The binder covers a patch of helices and neighbouring loops on a Zf-CGNR multi-domain protein from Pseudonocardiaceae. It is an 85-residue minibinder that meets this surface with a β-sheet.

Target sequence: MQVAAHSADLVIRFVNTQAAGNGQPELLGDARAFADWLRREKLGGEDTVVTDADAAEARELREALAVLLLRHVGVETAPEVVAAAERHLRRSAAMHPVNLLVTADGCDVTSPQTGVAAAIGTLLAAVFRAESGGLWARLKMCHNPPCHTGFVDNTRNSGGLYCSSTCRSQMSMRAYRDRQRGDLEQAHRPSRSDGHDQASGWISPGRLFPHGDSGRQVGDAACRQRADA

Starting binder: MRVSRVFEADEIDEELARRVLEEVLGDAEARRYSLTPGSRERKGGTLYEGYRALSPDGDWAQIQFRKRDRSVLVDVWYVRELPAA

Folding the sequences together gives this model.
């Protein structure tokens, strides 16, 4: 139980390295930023020299995971986008294998690799551990489109949609305003358009590549409550 | 798939990584890949250094060197479609 919860938290902290609209910087933007994050998370060695290509690989992994977390919260996601994310995750797992260490006292996961490659294997093993403990489906992206915050849904029915009460309130007010606008537009326009564009705001290539795409910034994921936001 | 080799070398660099990839995949197949240096660290007397190999088609290989003095162990992980028998 503790292992699954710690693994889920690690996955969420990794997903929340993305720059956020509240002024939080991109934590995987270049080699230096990624090296700092690895050290903070105690992934990889203290003297590991990291490259910009390593950081880019980490951002690609984050993107693929974020797509699945959007699916977990029920955001309509284009099938080809989900398939591409799953294909990337399969390839990444094949390139960053892990070994099982079985002892009388337990079973652990180790990497036969070093450096960033080992860290990626550890992140992927954390997904497996979270799933083995029943938490994978509870790892979600906030359903509030501007938020881009990953969270663990701790609700009894696994039906949580928002990382915080603030985001839930924002979405309630948006829905109210949109209904008021729709009522006014119905009175003034004959045509109706079915706008299913909310999902595209999260799925577009720009939403998960914030460094190059001006994505929304979220505060430091370790800082507080996603909980505060 | 995983392949391991042991040999001697003075330096680990991209040229060596290219030659390793050629030995494992064959010259023509290896030529499809671009090599990018990955992370590196020294722990004790051992240098650990990685290379990521990517093709335009999305094929992927990881090359991991461990070097102590002139002794080098390299591991290569890769996925390859089997050639027709």
């Amino acid at each position: 139980m503790q292992v699954a919860a710690h693994s889920a938290d690690l996955v969420i902290r990794f997903v929340n390295t993305q720059a956020a609209g509240n002024g939080q910087p991109e934590l995987l933007g270049d080699a230096r930023a990624f090296a700092d994050w690895l050290r903070r998370e105690k992934l990889g060695g203290e003297d590991t020299v990291v490259t910009d290509a390593d950081a880019a690989e980490a951002r690609e992994l984050r993107e693929a995971l974020a797509v699945l977390l959007l699916r977990h919260v029920g955001v309509e996601t284009a099938p080809e986008v989900v398939a591409a994310a799953e294909r990337h995750l399969r390839r990444s797992a094949a390139m960053h294998p892990v070994n099982l260490l079985v002892t009388a006292d337990g079973c652990d996961v180790t990497s036969p690799q070093t450096g960033v490659a080992a860290a990626i294997g550890t992140l992927l093993a954390a997904v497996f551990r979270a799933e083995s403990g029943g938490l994978w489906a509870r790892l979600k992206m906030c359903h509030n489109p501007p938020c881009h915050t990953g969270f663990v849904d701790n609700t009894r029915n696994s039906g949580g949609l928002y990382c915080s009460s603030t985001c839930r309130s924002q979405m309630s007010m948006r829905a109210y305003r949109d209904r008021q606008r729709g009522d006014l537009e119905q009175a003034h326009r004959p045509s109706r358009s079915d706008g299913h564009d909310q999902a595209s705001g999260w799925i577009s290539p720009g939403r998960l590549f914030p460094h190059g795409d001006s994505g929304r910034q979220v505060g430091d994921a370790a800082c507080r409550q996603r909980a505060d936001a | 798939m995983r392949v391991s080799r042991v040999f001697e070398a003075d330096e680990i660099d991209e040229e060596l990584a290219r030659r390793v990839l050629e030995e494992v995949l064959g010259d023509a197949e290896a030529r499809r890949y671009s090599l990018t240096p990955g992370s590196r660290e020294r722990k004790g007397g051992t240098l650990y250094e990685g290379y990521r190999a990517l093709s335009p088609d999305g094929d992927w290989a990881q090359i991991q060197f461990r070097k102590r003095d002139r002794s080098v162990l390299v591991d290569v992980w890769y996925v390859r479609e089997l050639p027709a028998a």

All structures and binding effects here are computed, not measured, and may be mistaken. Each step makes substitutions in the parent sequence, the best binder so far.

Problem: Binder Tyr48 rests on target Thr114, while binder Trp60 lies against target Glu57, His88, Arg91, Ser92, Met95 and His96. Could you say whether p.Tyr48Phe with p.Trp60Tyr is favourable for predicted binding?

Solution: No, strongly unfavourable, so the parent stays. Phe48 keeps its contact, but Tyr60 retains only target Met95. The smaller ring probably cannot replace the broad indole, though neither substitution is tested alone.

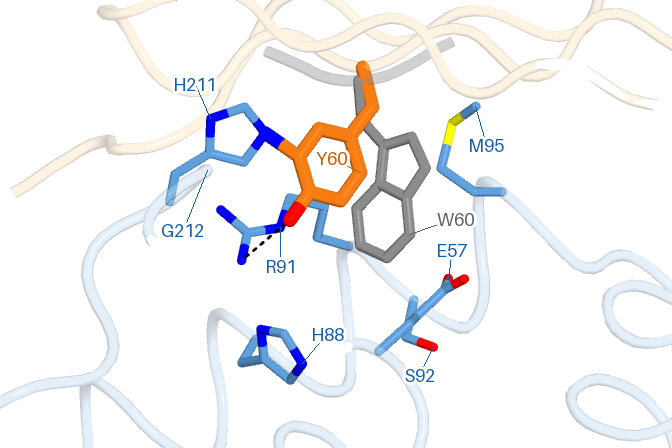
Binder p.Trp60Tyr, old side chain gray and new orange, with target residues including His88, Arg91 and Met95 in blue. Here and below, any dashes link polar atoms that lie close in one sampled model; some don't hold up in repeat predictions, and the text doesn't count them.

Problem: Binder Arg52 forms salt bridges with target Glu57 and Glu60; binder Leu82, in a loop, has no lasting contact. Suppose someone swaps in p.Arg52Tyr and p.Leu82Glu. Is that a predicted upgrade?

Solution: Yes, an upgrade, and both enter the parent sequence. Tyr52 lies against target Ala53, Asp54 and Glu57 and hydrogen-bonds to Asp54. Glu82 finds no steady partner, so the likelier cause is the ring covering this helix while offering a polar tip.

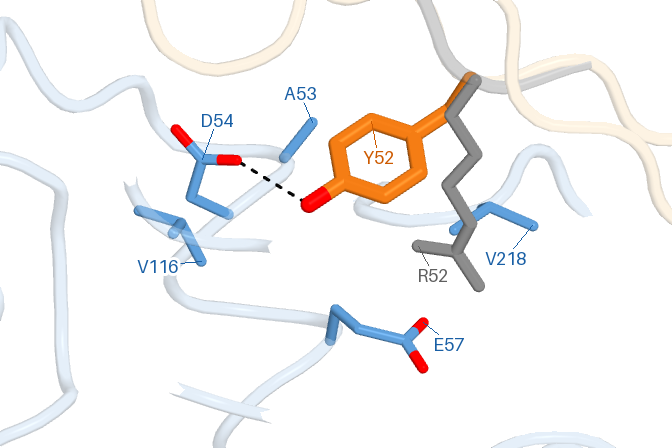
The p.Arg52Tyr site near target Ala53, Asp54 and Glu57, with the old binder overlaid on the new pose.

Problem: Binder Ser39 hydrogen-bonds with target Asp54 and Val116, and binder Trp60 covers the patch around target Met95. In your opinion, do p.Ser39Met and p.Trp60Asp push predicted affinity up or down?

Solution: Far down, and both are dropped. No reliable bound arrangement emerges. Aspartate plausibly forfeits the indole's packing, and methionine may crowd the serine's site.

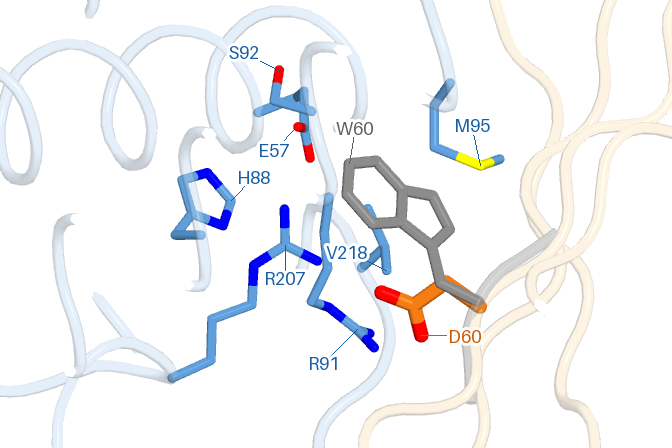
The p.Trp60Asp variant overlaid on the parent's pose, near target Glu57, Arg91 and Met95.

Problem: Binder Gly58 hydrogen-bonds through its backbone to target Arg91; binder Gln62 touches target Met95 and hydrogen-bonds to His96. Before ordering p.Gly58Glu with p.Gln62Ile, would you expect better or worse binding?

Solution: Much worse in the prediction, so the parent stands. The binder sits differently: Glu58 meets target Arg87, Arg90 and Arg91, and Ile62 meets target Glu57. A new salt bridge to Arg90 apparently cannot offset the disturbed fit.

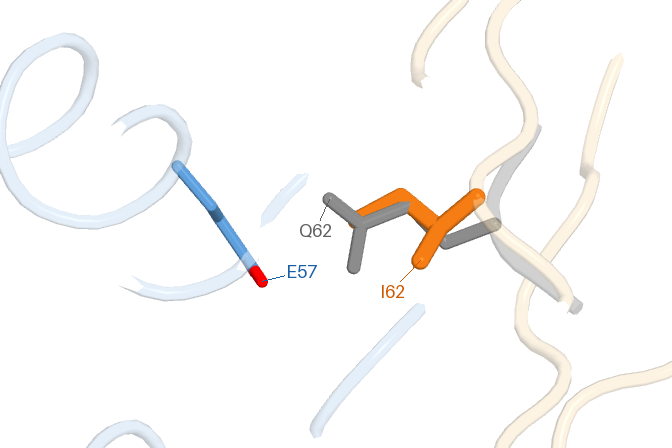
The p.Gln62Ile site near target Glu57, with the old binder overlaid on the new pose.

Problem: Binder Tyr52 covers the helix at target Asp54, and binder Glu81 pairs with target Arg91. By your estimate, does p.Tyr52Gln with p.Glu81Arg improve, impair or maintain binding?

Solution: It severely impairs predicted binding and is discarded. The binder cannot be placed with confidence. Losing the ring and bringing positive charges together could both contribute.

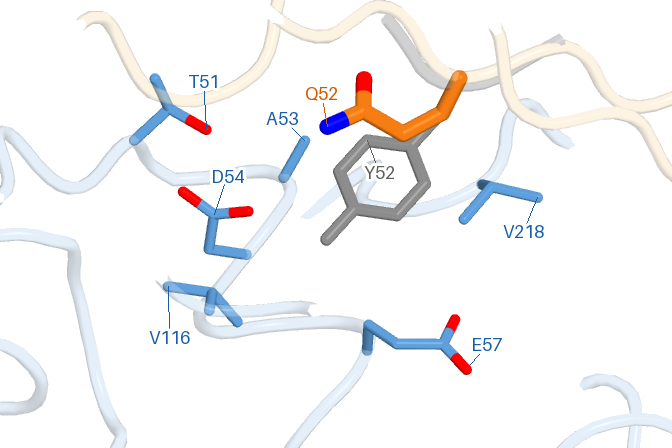
The p.Tyr52Gln variant overlaid on the parent's pose, near target Ala53, Asp54 and Glu57.

Problem: Binder Gln62 contacts target Met95 and His96; binder Val79 contacts target Arg91 and Met95. Do p.Gln62Leu and p.Val79Asp leave predicted binding unchanged?

Solution: Yes, roughly, and the parent is retained. The pose shifts, Leu62 touches target Met95, and Asp79 has no steady partner. Binder Gln64 gains hydrogen bonds to target Thr114, so gains and losses may cancel.

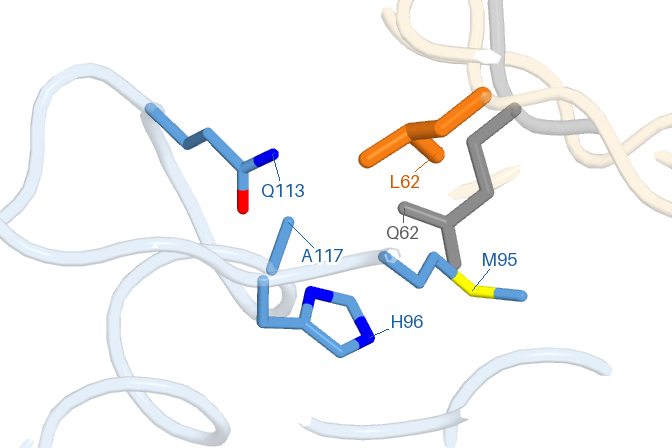
The p.Gln62Leu site with target Met95, His96, Gln113 and Ala117.

Problem: Binder Thr36 and Tyr52 both touch target Ala53, and the tyrosine also reaches Asp54 and Glu57. Could you say whether p.Thr36Glu with p.Tyr52Arg is a favourable change?

Solution: No, it is predicted to be highly unfavourable and is rejected. No dependable pose results. The starting binder accommodates Arg52, so beyond the lost ring, Glu36 may add repulsion near the acidic helix.

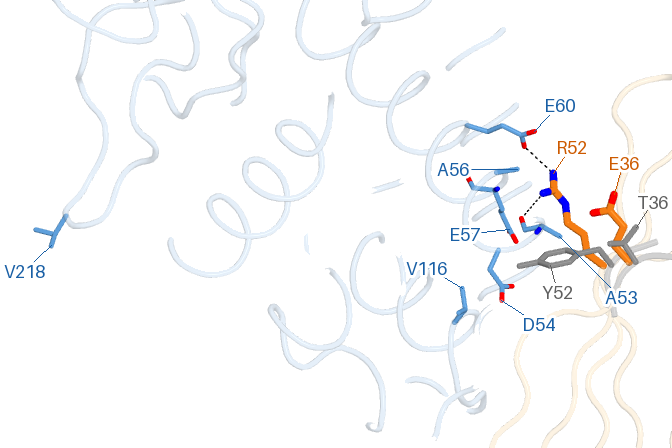
The p.Tyr52Arg and p.Thr36Glu sites with target Ala53, Asp54, Glu57 and Glu60.

Problem: Binder Arg40 touches target Val49 and pairs with it backbone to backbone; binder Pro56 grazes target Gly215. Suppose p.Arg40His and p.Pro56Ala go in. Would modelled binding get an upgrade?

Solution: No, a downgrade, and neither is kept. His40 preserves both interactions, and Ala56 grazes target His211. The contacts do not explain the decline.

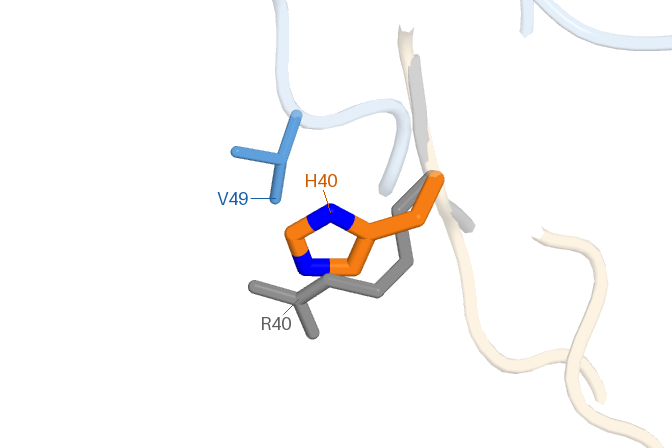
The p.Arg40His site with target Val49.

Problem: Binder Ser39 sits against target Val116, and binder Trp60 against the helix bearing target Arg91. Which way do you think p.Ser39Lys and p.Trp60Asp move computed affinity?

Solution: Sharply down, leaving the parent in place. The binder's placement is again uncertain. Both steps containing Asp60 also enlarge residue 39, so lost packing and crowding cannot be separated.

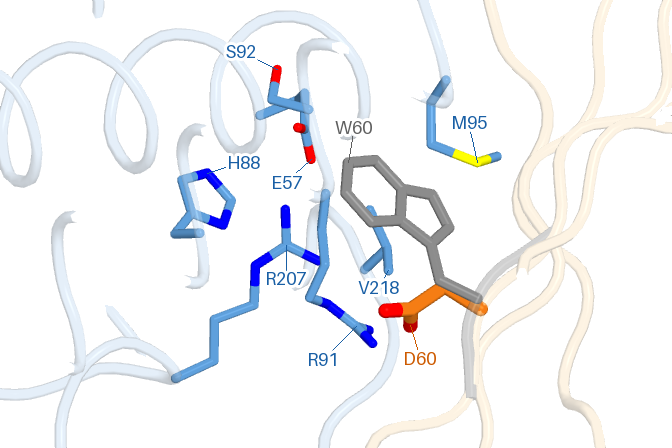
The p.Trp60Asp variant overlaid on the parent's pose, near target His88, Ser92 and Met95.

Problem: Binder Tyr48 touches target Thr114, and binder Gln62 contacts target Met95 and His96. If you order p.Tyr48Ile with p.Gln62Phe, should you expect better or worse binding than the parent's?

Solution: Better; predicted binding improves, and both carry forward. In a shifted pose, Ile48 still touches target Thr114, while Phe62 nestles among target Met95, His96, Gln113 and Ala117. Binder Gln64 gains hydrogen bonds to the backbone of target Pro112 and Thr114. The ring plausibly fills space that glutamine leaves open, though Ile48 may also help.

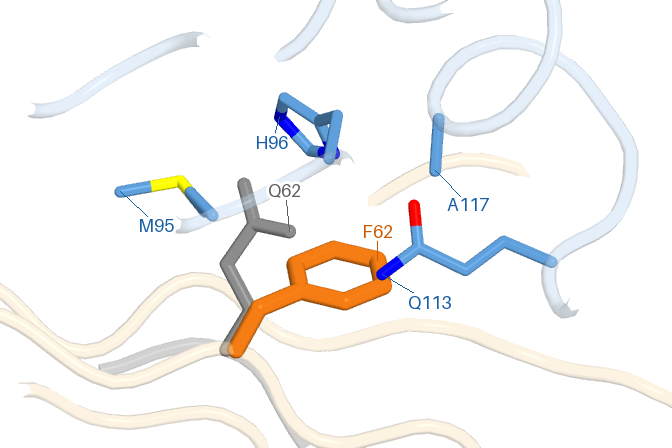
The p.Gln62Phe site with target Met95, His96, Gln113 and Ala117.

Problem: Binder Tyr52 now reaches target Met95 as well as the acidic helix; binder Arg66 only brushes target Pro112 and Thr114. Would you estimate that p.Tyr52Leu with p.Arg66Asn improves, impairs or maintains binding?

Solution: It greatly impairs modelled binding and is set aside. No convincing complex forms in the model. Leucine lacks tyrosine's flat face and hydroxyl, which probably matters more than the marginal arginine.

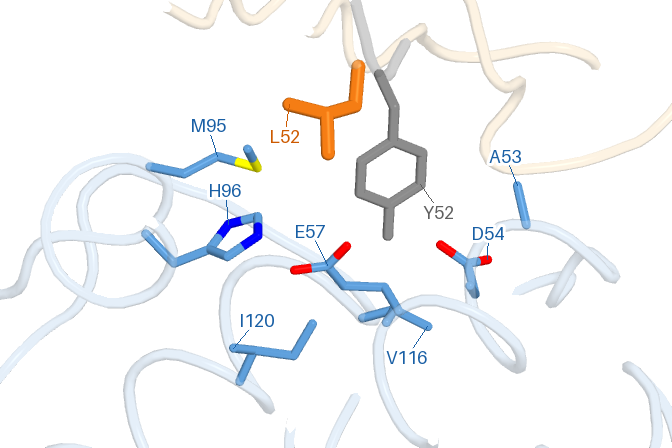
The p.Tyr52Leu variant overlaid on the parent's pose, near target Asp54, Glu57 and Met95.

Problem: Binder Arg40 pairs with target Val49, and binder Tyr52 hydrogen-bonds to target Asp54. Is predicted binding unchanged by p.Arg40Met and p.Tyr52Met?

Solution: No, it falls steeply, and the parent remains. The pose is unresolved. Flexible methionine may be another poor stand-in for tyrosine, although the change at 40 could share the blame.

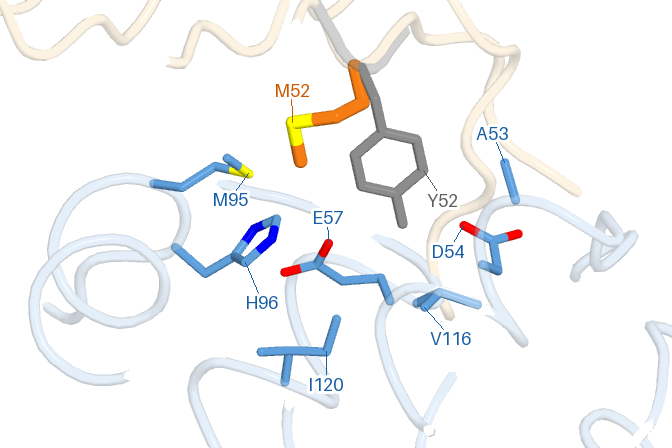
The p.Tyr52Met variant overlaid on the parent's pose, near target Ala53, Asp54 and Glu57.

Problem: Binder Pro37 makes a backbone hydrogen bond to target Thr51, and binder Phe62 sits among target Met95, His96, Gln113 and Ala117. Would you call p.Pro37Gln with p.Phe62His favourable for predicted binding?

Solution: No, very unfavourable, so both are dropped. Gln37 keeps the backbone bond, but His62 retains only target Ala117. A smaller, more polar ring probably fills this site poorly, and losing proline may loosen the strand.

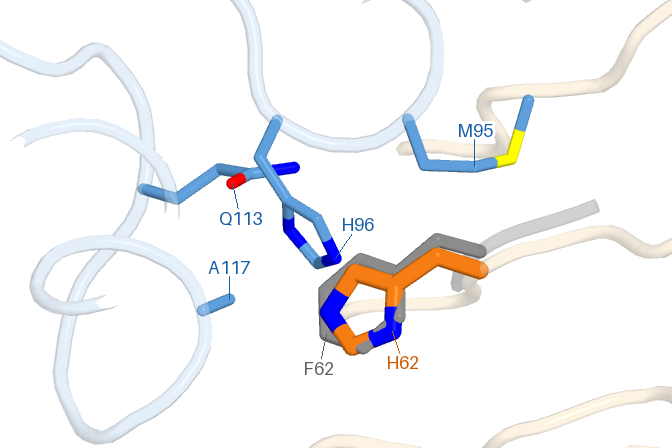
The p.Phe62His site with target Met95, His96, Gln113 and Ala117.

Problem: Binder Leu54 skims target Arg91 and Met95, while binder Asp57, in a loop, has no persistent contact. In your view, do p.Leu54Lys and p.Asp57Pro send predicted affinity up or down?

Solution: Up, and both join the parent sequence. Lys54 forms a salt bridge with target Glu57, and binder Gly58 regains a backbone bond to target Arg91 that was lost when Ile48 and Phe62 arrived. Charge pairing probably helps, and Pro57, without a steady contact itself, may stiffen the loop.

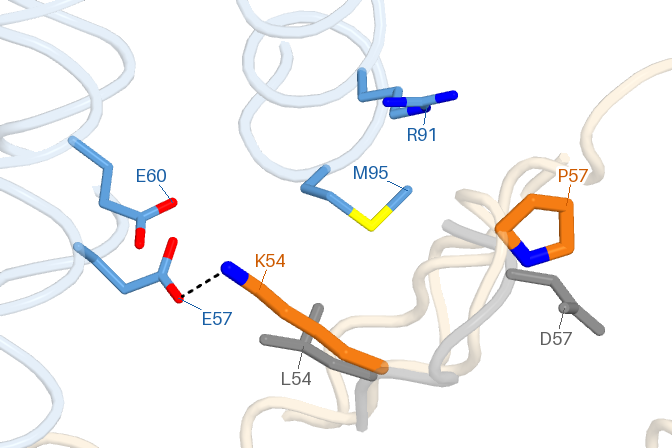
The p.Leu54Lys and p.Asp57Pro sites with target Glu57, Glu60, Arg91 and Met95.

Problem: Binder Phe62 lies between target Met95 and Ala117, and binder Arg66 skims target Pro112 and Thr114. Would an order for p.Phe62Tyr with p.Arg66Met bring better or worse predicted binding?

Solution: Neither; it is about the same, and the parent stays. Tyr62 keeps target His96, Gln113 and Ala117 but loses Met95, while Met66 has no stable contact. The site seems to accept either six-membered ring.

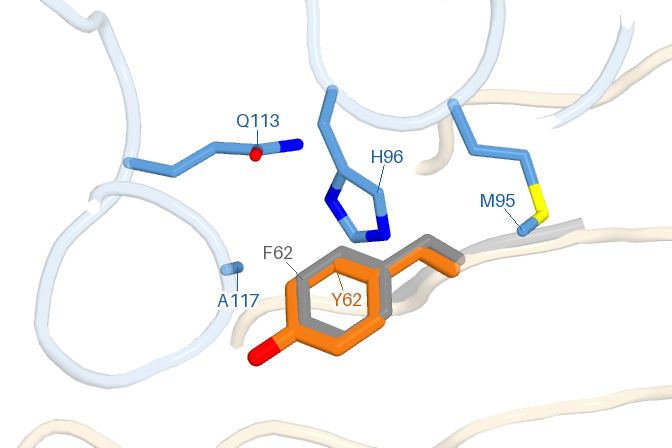
The p.Phe62Tyr site with target Met95, His96, Gln113 and Ala117.

Problem: Binder Arg40 lies along target Val49, and binder Ala61 scarcely reaches target Met95. Is p.Arg40Phe with p.Ala61Ile likely to improve, impair or maintain binding?

Solution: It badly impairs computed binding and is not adopted. With no trustworthy pose, contacts offer no explanation, though either bulky hydrophobic group might disturb the sheet or its fit.

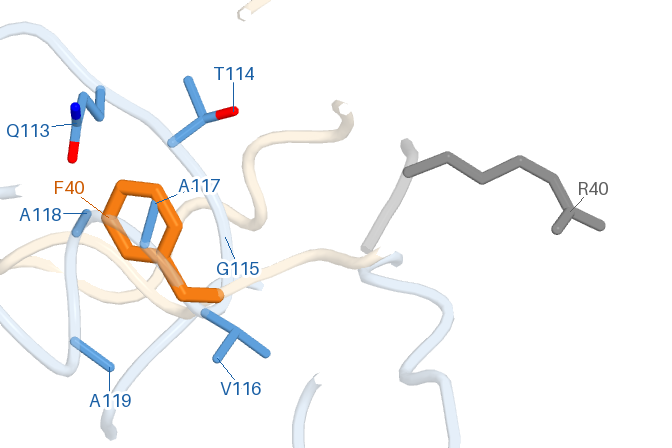
The p.Arg40Phe variant overlaid on the parent's pose, near target Gln113 through Ala119.

The best design carries p.Tyr48Ile, p.Arg52Tyr, p.Leu54Lys, p.Asp57Pro, p.Gln62Phe and p.Leu82Glu. It is predicted to bind far better than the starting binder, with a confidently modelled interface.

Final binder: MRVSRVFEADEIDEELARRVLEEVLGDAEARRYSLTPGSRERKGGTLIEGYYAKSPPGDWAFIQFRKRDRSVLVDVWYVREEPAA

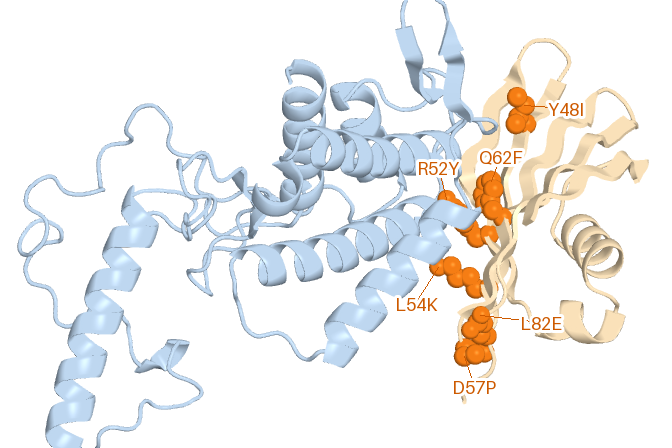
The final complex, with the target pale blue, the binder pale orange and side chains that differ from the start as orange spheres.

Against this target, the predictions favour three aromatic binder residues: Tyr52 on the helix at target Asp54, Trp60 across target His88, Arg91, Ser92 and Met95, and phenylalanine or tyrosine at 62 beside target His96 and Ala117. Binder Trp77 and Val79 extend the packing around target Met95. Complementary charges flank this core, with binder Lys54 facing target Glu57 and binder Glu81 facing target Arg91. The backbone of binder Pro37, Ser39 and Arg40 secures one edge, while binder Gln64 and Ile48 meet the loop around target Thr114.

The predictions disfavour replacing binder Tyr52, shrinking Trp60, putting histidine or isoleucine at 62, or altering the strand at 36, 37, 39 or 40. Because every step pairs two substitutions, these warnings are inferences, firmest where they recur with different partners.